The target was 3-hydroxyacyl-ACP dehydratase from Streptomycetaceae.

Target sequence: MPEARRRAAPLDAVDDIVQVSDSEITATKSVHAGDPYLEGHYPDFTIYPGVFIMESVNQTVDAYVARTFGADRIADLTTVTSARFTSPVLPGDTLQVSCKLVVQGDDLAVDANCRNALGEAAARLKLVYRITDGGIR

Starting binder: SFFYEVDLKMEIEYEDGKPVKVTIYLKIYDDGDETFTVTVTVTYEDPEEVLERPGILALLSPVFKYV

Co-folded model of the target and the binder:
């Protein structure tokens, strides 16, 4: 049918939120060999790219903001203070994104630790978001 | 791990909820030694063609081959 022909599968960088509190949120992403975002990054070697790990972190923070501040507040990424990528995340693996978050006036400071299923540190990100009005009315 | 380590910094400036400037700094390491640095600056001149609150992948597209 035409509807099925026009739908593209969204590229979701987070599958589950497994913990959330006022100061922490943890998410997971299962990485699959058939995921469309993998096929063009390294033609002879497939990994979950570091930029996609960053998107996984960003979507985890979005979930925290929606639950903590509500739909009428948004957080815009203003700074990546540091992002360090140290171990690959391979197809068949699961990425765990564990964020610690601190509200500092209108800013939200995030320290994200990203690990593969073996517990190896895949990435460490330090981010700052500006919290503003601009959500759905 | 045997793949190259990368250190990234990034600054995004907004006007009216849309990015107007993105600066990305990359340092790439081989066996603990910094091999080179890349700096990319993108300026968005037409706000009607710029998405509000773009995902981080859209902001990082200029450096996708490094990260």
């Amino acid at each position: 049918m035409p509807e099925a022909r026009r739908r593209a599968a969204p590229l979701d960088a987070v599958d589950d939120i497994v913990q959330v509190s006022d100061s922490e949120i943890t998410a997971t992403k299962s990485v699959h060999a058939g995921d469309p975002y993998l096929e063009g990054h390294y033609p002879d070697f497939t990994i979950y790219p570091g930029v996609f790990i960053m998107e996984s972190v960003n979507q985890t923070v979005d979930a925290y903001v929606a639950r903590t501040f509500g739909a009428d507040r948004i957080a815009d990424l203003t700074t990546v203070t540091s992002a360090r990528f140290t171990s690959p995340v391979l197809p068949g693996d699961t990425l765990q994104v564990s964020c610690k978050l601190v509200v500092q006036g209108d800013d939200l400071a995030v320290d994200a630790n990203c690990r593969n299923a073996l517990g190896e540190a895949a990435a460490r990100l330090k981010l700052v978001y500006r919290i503003t009005d601009g959500g759905i009315r | 791990s045997f793949f190259y380590e990368v250190d990234l910094k990034m600054e995004i400036e907004y006007e009216d909820g849309k990015p107007v400037k993105v600066t990305i700094y990359l340092k790439i390491y081989d066996d603990g030694d910094e091999t080179f640095t890349v700096t990319v600056t993108v300026t968005y001149e037409d706000p009607e063609e710029v998405l509000e609150r773009p995902g981080i992948l859209a902001l990082l597209s200029p450096v996708f081959k490094y990260v």

All structures and binding effects here were computed, and none were measured.

With Glu5Leu, Lys9His and Met10Phe in place, the binder was predicted to fall far short of the parent sequence, here the starting design. Binder Glu5 had formed a salt bridge with target Arg84, while Met10, on the same strand, had hydrogen-bonded backbone to backbone with target Val80 and packed against it. Lys9 had hardly touched the target. The mutant had no reliable docked position, so the lost charge and the bulkier ring were only suspects.

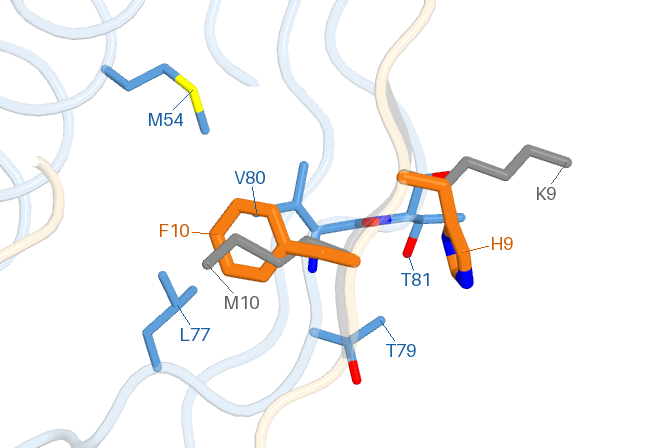
Met10Phe and Lys9His near target Leu77, Thr79, Val80 and Thr81, with old side chains gray, new ones orange and target residues blue. The close-ups each come from a single predicted structure, whose polar contacts are dashed; the text follows the consensus of the predictions, so the two can differ.

After Arg53Val, Phe64Tyr and Val67Gln, the binder was expected to bind far more loosely, and could not be placed with confidence. Binder Arg53 had made salt bridges with target Asp62 and Asp76. Phe64 had rested on target His41, Val51 and Phe52, and Val67 on target Gly50, Val51 and Phe85. Bringing a hydroxyl and an amide into that largely greasy area may have been costly, since buried polar groups need partners.

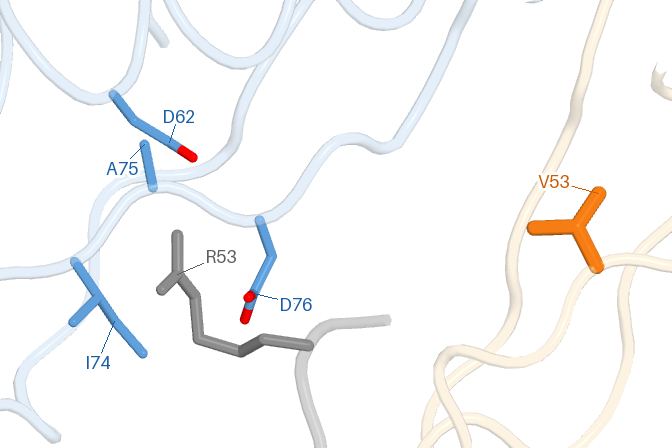
Arg53Val laid onto the parent's pose, near target Asp62, Ile74, Ala75 and Asp76.

When Met10Gln, Glu11Lys and Ile56Asp were made, predicted binding went down steeply, again with no trustworthy pose. Binder Ile56, on the second helix, had packed against target Met54, Glu55, Asn58 and Leu77. Aspartate there would replace hydrocarbon with a negative charge beside a glutamate, a plausible penalty. Glutamine also made binder position 10 more polar, while Glu11 had been marginal to the interface.

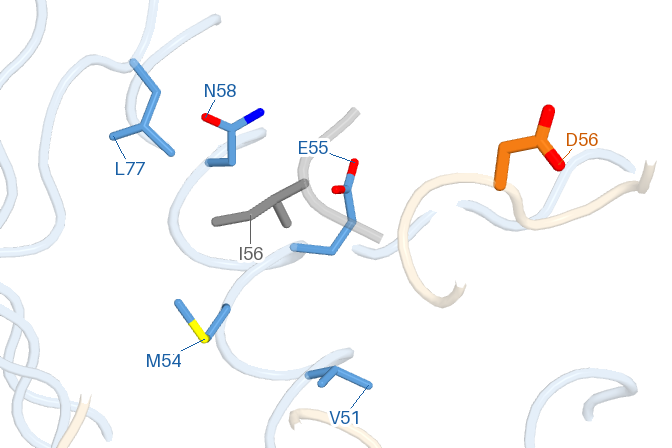
Ile56Asp laid onto the parent's pose, among target Val51, Met54, Glu55, Asn58 and Leu77.

The Glu5Gln, Met10Tyr and Gly55Arg mutant was set against the parent sequence, and its computed binding was far inferior. It neutralized the partner of target Arg84, put a ring beside target Val80, and added a long side chain where binder Gly55 had skimmed target Glu55. No dependable complex emerged to separate these effects.

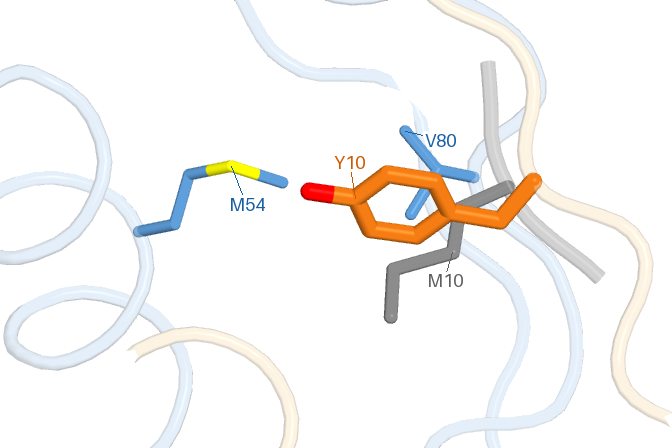
Met10Tyr beside target Met54 and Val80.

Carrying Leu8Trp, Met10Leu and Leu57Trp, the binder was expected to bind much less readily. Binder Leu10 kept methionine's contacts, but Trp8 traded target Val80 for Phe85. Trp57 gave up target Val51 and Glu55 and reached toward Ala9, Leu11 and His41. Elsewhere, binder Val6 lost its backbone bond to target Phe85, and binder Ile56 came off target Asn58 and Leu77. The large indoles seemed to make new contacts at the expense of the surrounding fit.

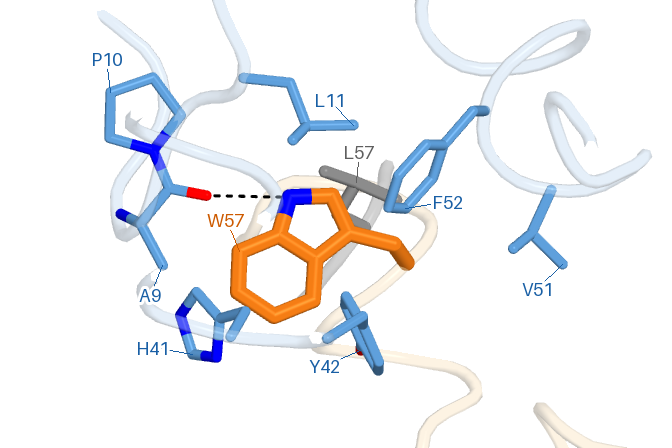
Leu57Trp among target Ala9, Leu11, His41, Val51 and Phe52.

With Phe3Ala, Glu5Trp and Arg53Gly in place, the modelled binder roughly matched the parent sequence, which was retained. Binder position 3 stopped packing along target Phe85 to Pro88, Trp5 leaned on target Arg84 and Thr86 without a salt bridge, and Gly53 lost arginine's charge pairs. Those interactions were apparently dispensable, unless tryptophan's broad surface made up for them.

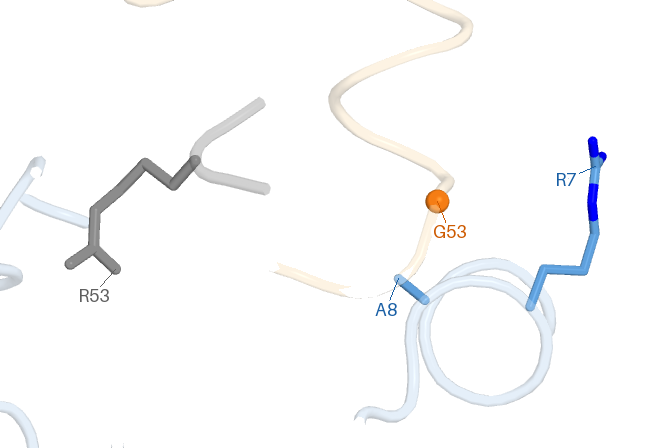
Arg53Gly near target Arg7 and Ala8, with the old binder laid onto the new pose.

After Phe3Trp, Tyr4Glu and Ile12Arg, the binder was predicted to hold on far more weakly. Binder Trp3 touched target Ile47 and Pro88 instead of lying along Phe85 to Pro88, and position 4 stayed peripheral. Arg12 kept the backbone bond to target Thr78 but replaced isoleucine's packing on Leu77 with a hydrogen bond to its backbone. Binder Tyr14 also stopped packing on target Asp76 and Leu77, suggesting that this end of the strand had loosened.

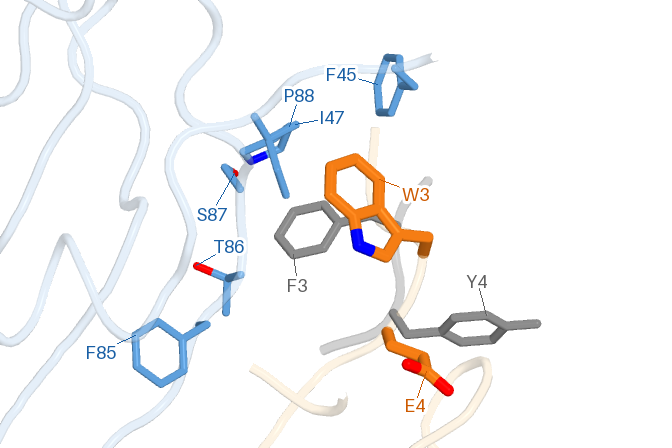
Phe3Trp and Tyr4Glu near target Phe45, Ile47 and Phe85 to Pro88.

Making Asp7Met, Glu11Asn and Tyr14Arg sent predicted binding sharply down and left the pose uncertain. Binder Asp7 and Glu11 had only brushed the target, whereas Tyr14 had covered target Asp76 and Leu77 and hydrogen-bonded to the latter's backbone. Losing that ring was a reasonable suspect, even with an aspartate nearby for arginine to pair with.

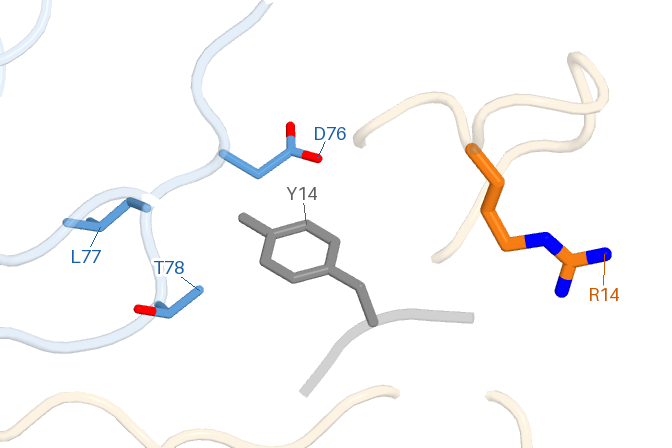
Tyr14Arg laid onto the parent's pose, beside target Asp76, Leu77 and Thr78.

The Glu11Lys, Arg53Lys and Val67Ile mutant was compared with the parent sequence, and its computed binding was about the same, so it was not adopted. Binder Lys11 remained marginal, and Lys53 kept the salt bridge to target Asp76 but not Asp62. Ile67 still packed on target Val51 and Phe85 and added a backbone bond to Val51. These swaps largely preserved the interface chemistry.

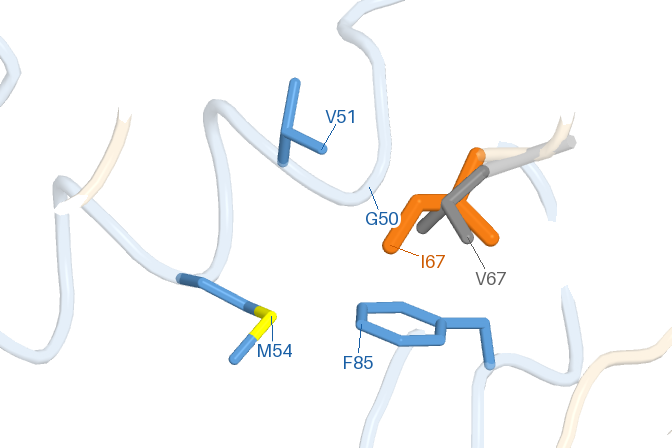
Val67Ile beside target Gly50, Val51, Met54 and Phe85.

Given Phe2Pro, Val6Ser and Pro54Gly, the binder was expected to bind more readily, and this mutant became the parent sequence. Binder Pro2 packed on target Phe45, where phenylalanine had made no lasting contact. Ser6 gave up packing on target Phe85 but kept the backbone bond, and Gly54 grazed target Ala8 and Pro10. Binder Arg53 left target Ile74 and Asp76. The new proline contact or a more flexible loop at 54 could have helped, but neither was tested alone.

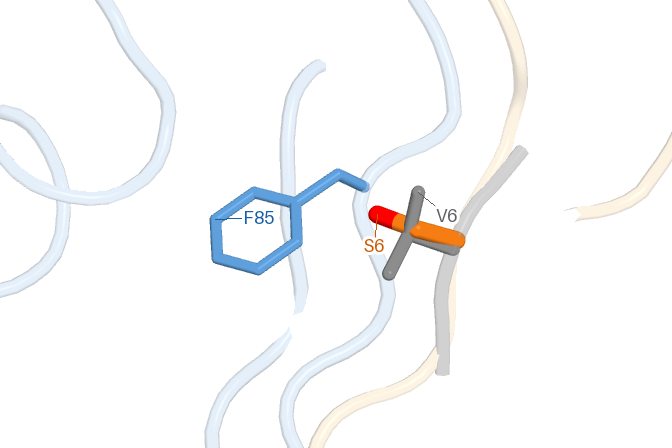
Val6Ser beside target Phe85.

With Glu52Lys, Gly54Tyr and Leu57Gly in place, the binder was predicted to underperform the new parent sequence. Binder positions 52 and 54 had little target contact before or after. Leu57, however, had packed against target Pro10, Leu11, Val51, Phe52 and Glu55, and glycine offered only a backbone bond to Glu55. Emptying that hydrophobic site, with a residue that also destabilizes helices, was the likeliest cost.

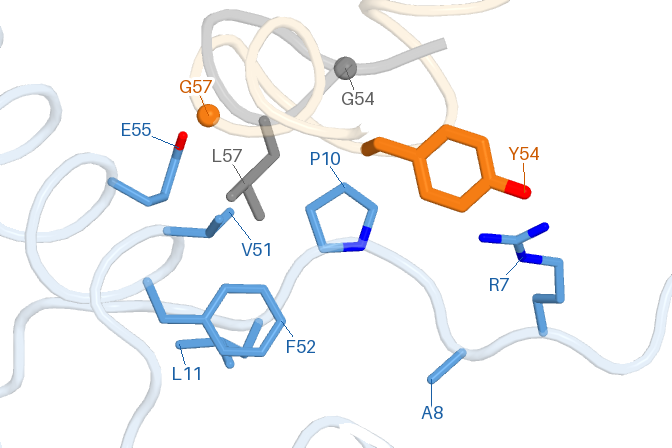
Leu57Gly and Gly54Tyr near target Pro10, Leu11, Val51, Phe52 and Glu55.

After Leu8Met, Tyr66Trp and Val67Ala, the binder was predicted to bind more loosely, and its pose shifted. Binder Met8 kept target Met54 and the backbone bond to Ala83, but no longer packed on Val80 or Ala83. Trp66 made no lasting contact, and Ala67 lost all of valine's, perhaps being too short to reach target Val51 and Phe85. Binder Leu60 also slipped off target Met54.

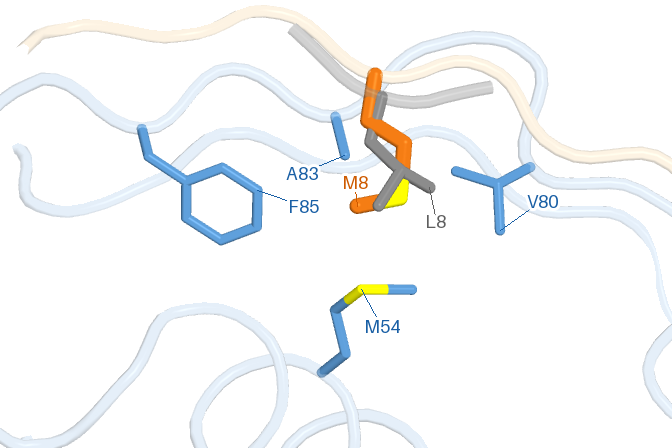
Leu8Met among target Met54, Val80, Ala83 and Phe85.

When Met10Asp, Leu57Arg and Lys65Leu were made, predicted binding dropped steeply, and no convincing pose was found. Binder Lys65 had scarcely touched target Tyr42. The other swaps put charges where hydrophobic side chains had met target Val80 and the Leu11, Val51 and Phe52 patch, and stripping water from those charges would probably be expensive.

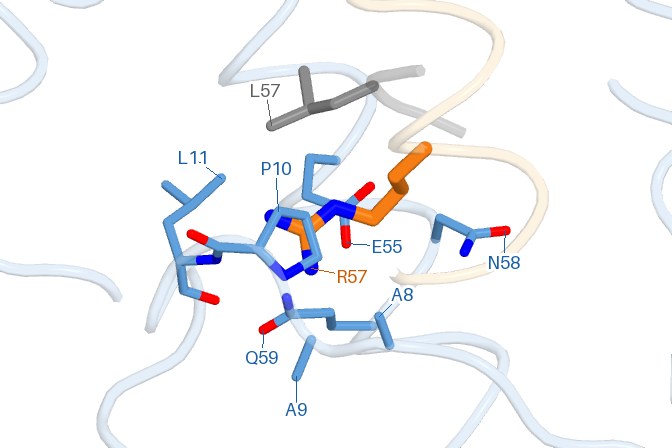
Leu57Arg laid onto the parent's pose, near target Pro10, Leu11, Glu55 and Asn58.

The Phe3Leu, Leu8Met and Leu51Phe mutant was set against the parent sequence, and its computed binding was far poorer. Binder Leu3 gained target Phe45 but lost Thr86 and Ser87, and Phe51 settled against target Arg7. Binder Met8 again stopped packing on target Val80 and Ala83, hinting that leucine's branched shape fitted better, though the contacts did not explain so large a drop.

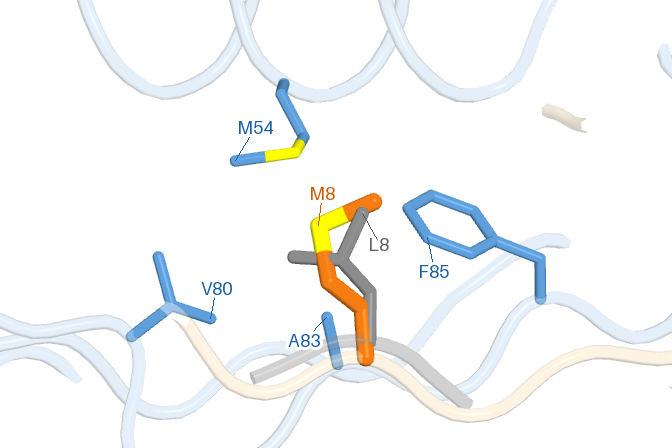
Leu8Met with target Met54, Val80, Ala83 and Phe85 around it.

Bearing Leu8Ile, Ile56Tyr and Val67Gln, the binder was expected to bind much less readily, and it sat differently on the target. Binder Ile8 packed on target Phe85 instead of Met54, Val80 and Ala83. Tyr56 lost target Glu55 and Leu77 and only grazed Asn58, while Gln67 had no stable contact. All these sites seemed sensitive to shape or polarity, but their shares of the loss could not be separated.

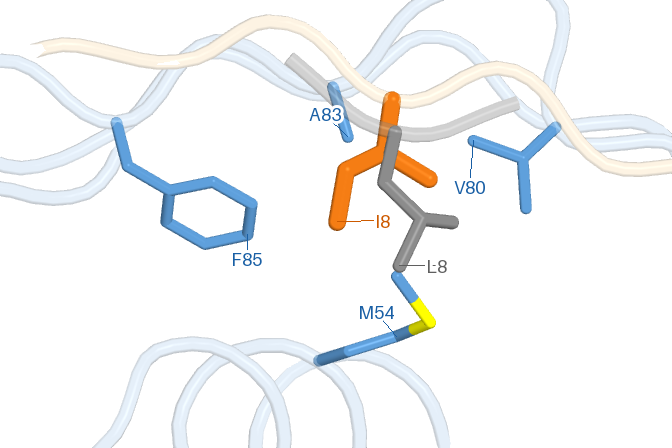
Leu8Ile among target Met54, Val80, Ala83 and Phe85.

With Thr37Lys, Arg53Gln and Val67Ile in place, the binder was predicted to outbind the parent sequence, and the swaps were kept. Neither binder Lys37 nor Gln53 made steady target contact. Ile67 packed on target Val51 and Phe85 and bonded to the backbones of Gly50 and Val51, giving up valine's bond to His41. Since Val67Ile had also appeared in a neutral mutant, it could not take sole credit, and the contacts left the gain partly unexplained.

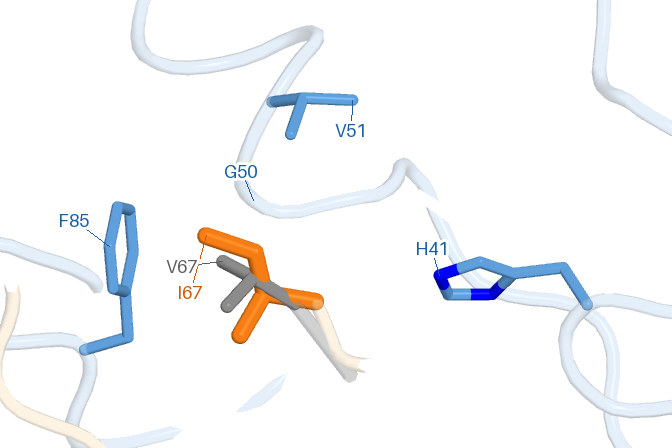
Val67Ile beside target His41, Gly50, Val51 and Phe85.

That mutant was the best overall, with predicted binding far better than the starting design's. It carried Phe2Pro, Val6Ser, Thr37Lys, Arg53Gln, Pro54Gly and Val67Ile.

Final binder: SPFYESDLKMEIEYEDGKPVKVTIYLKIYDDGDETFKVTVTVTYEDPEEVLEQGGILALLSPVFKYI

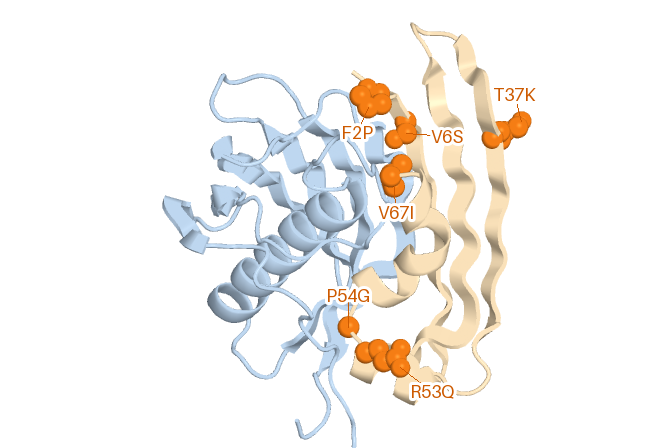
The whole final complex, with the target pale blue, the binder pale orange and side chains that differ from the start as orange spheres.

Taken together, the predictions favored a binder strand whose backbone paired with target Phe85, Ala83, Val80 and Thr78 through positions 6, 8, 10 and 12. Along it, they favored keeping Leu8 against target Met54, Val80 and Ala83, Met10 against target Val80, and Ile12 and Tyr14 over target Leu77. On the binder's second helix, they favored hydrophobic Ile56, Leu57, Leu60 and Phe64 covering the face around target Val51, Phe52 and Met54, followed by valine or isoleucine at 67 against target Val51 and Phe85. At the edges, the best design had Pro2 on target Phe45 and serine at 6, and the salt bridges from binder positions 5 and 53 appeared optional. The predictions disfavored charged or polar replacements at the hydrophobic positions 10, 12, 56, 57 and 67, larger rings at 8, 10, 56 and 57, shrinking 57 or 67, and even similarly sized substitutes for Leu8. Because every mutant combined swaps, these preferences were inferences from recurring patterns.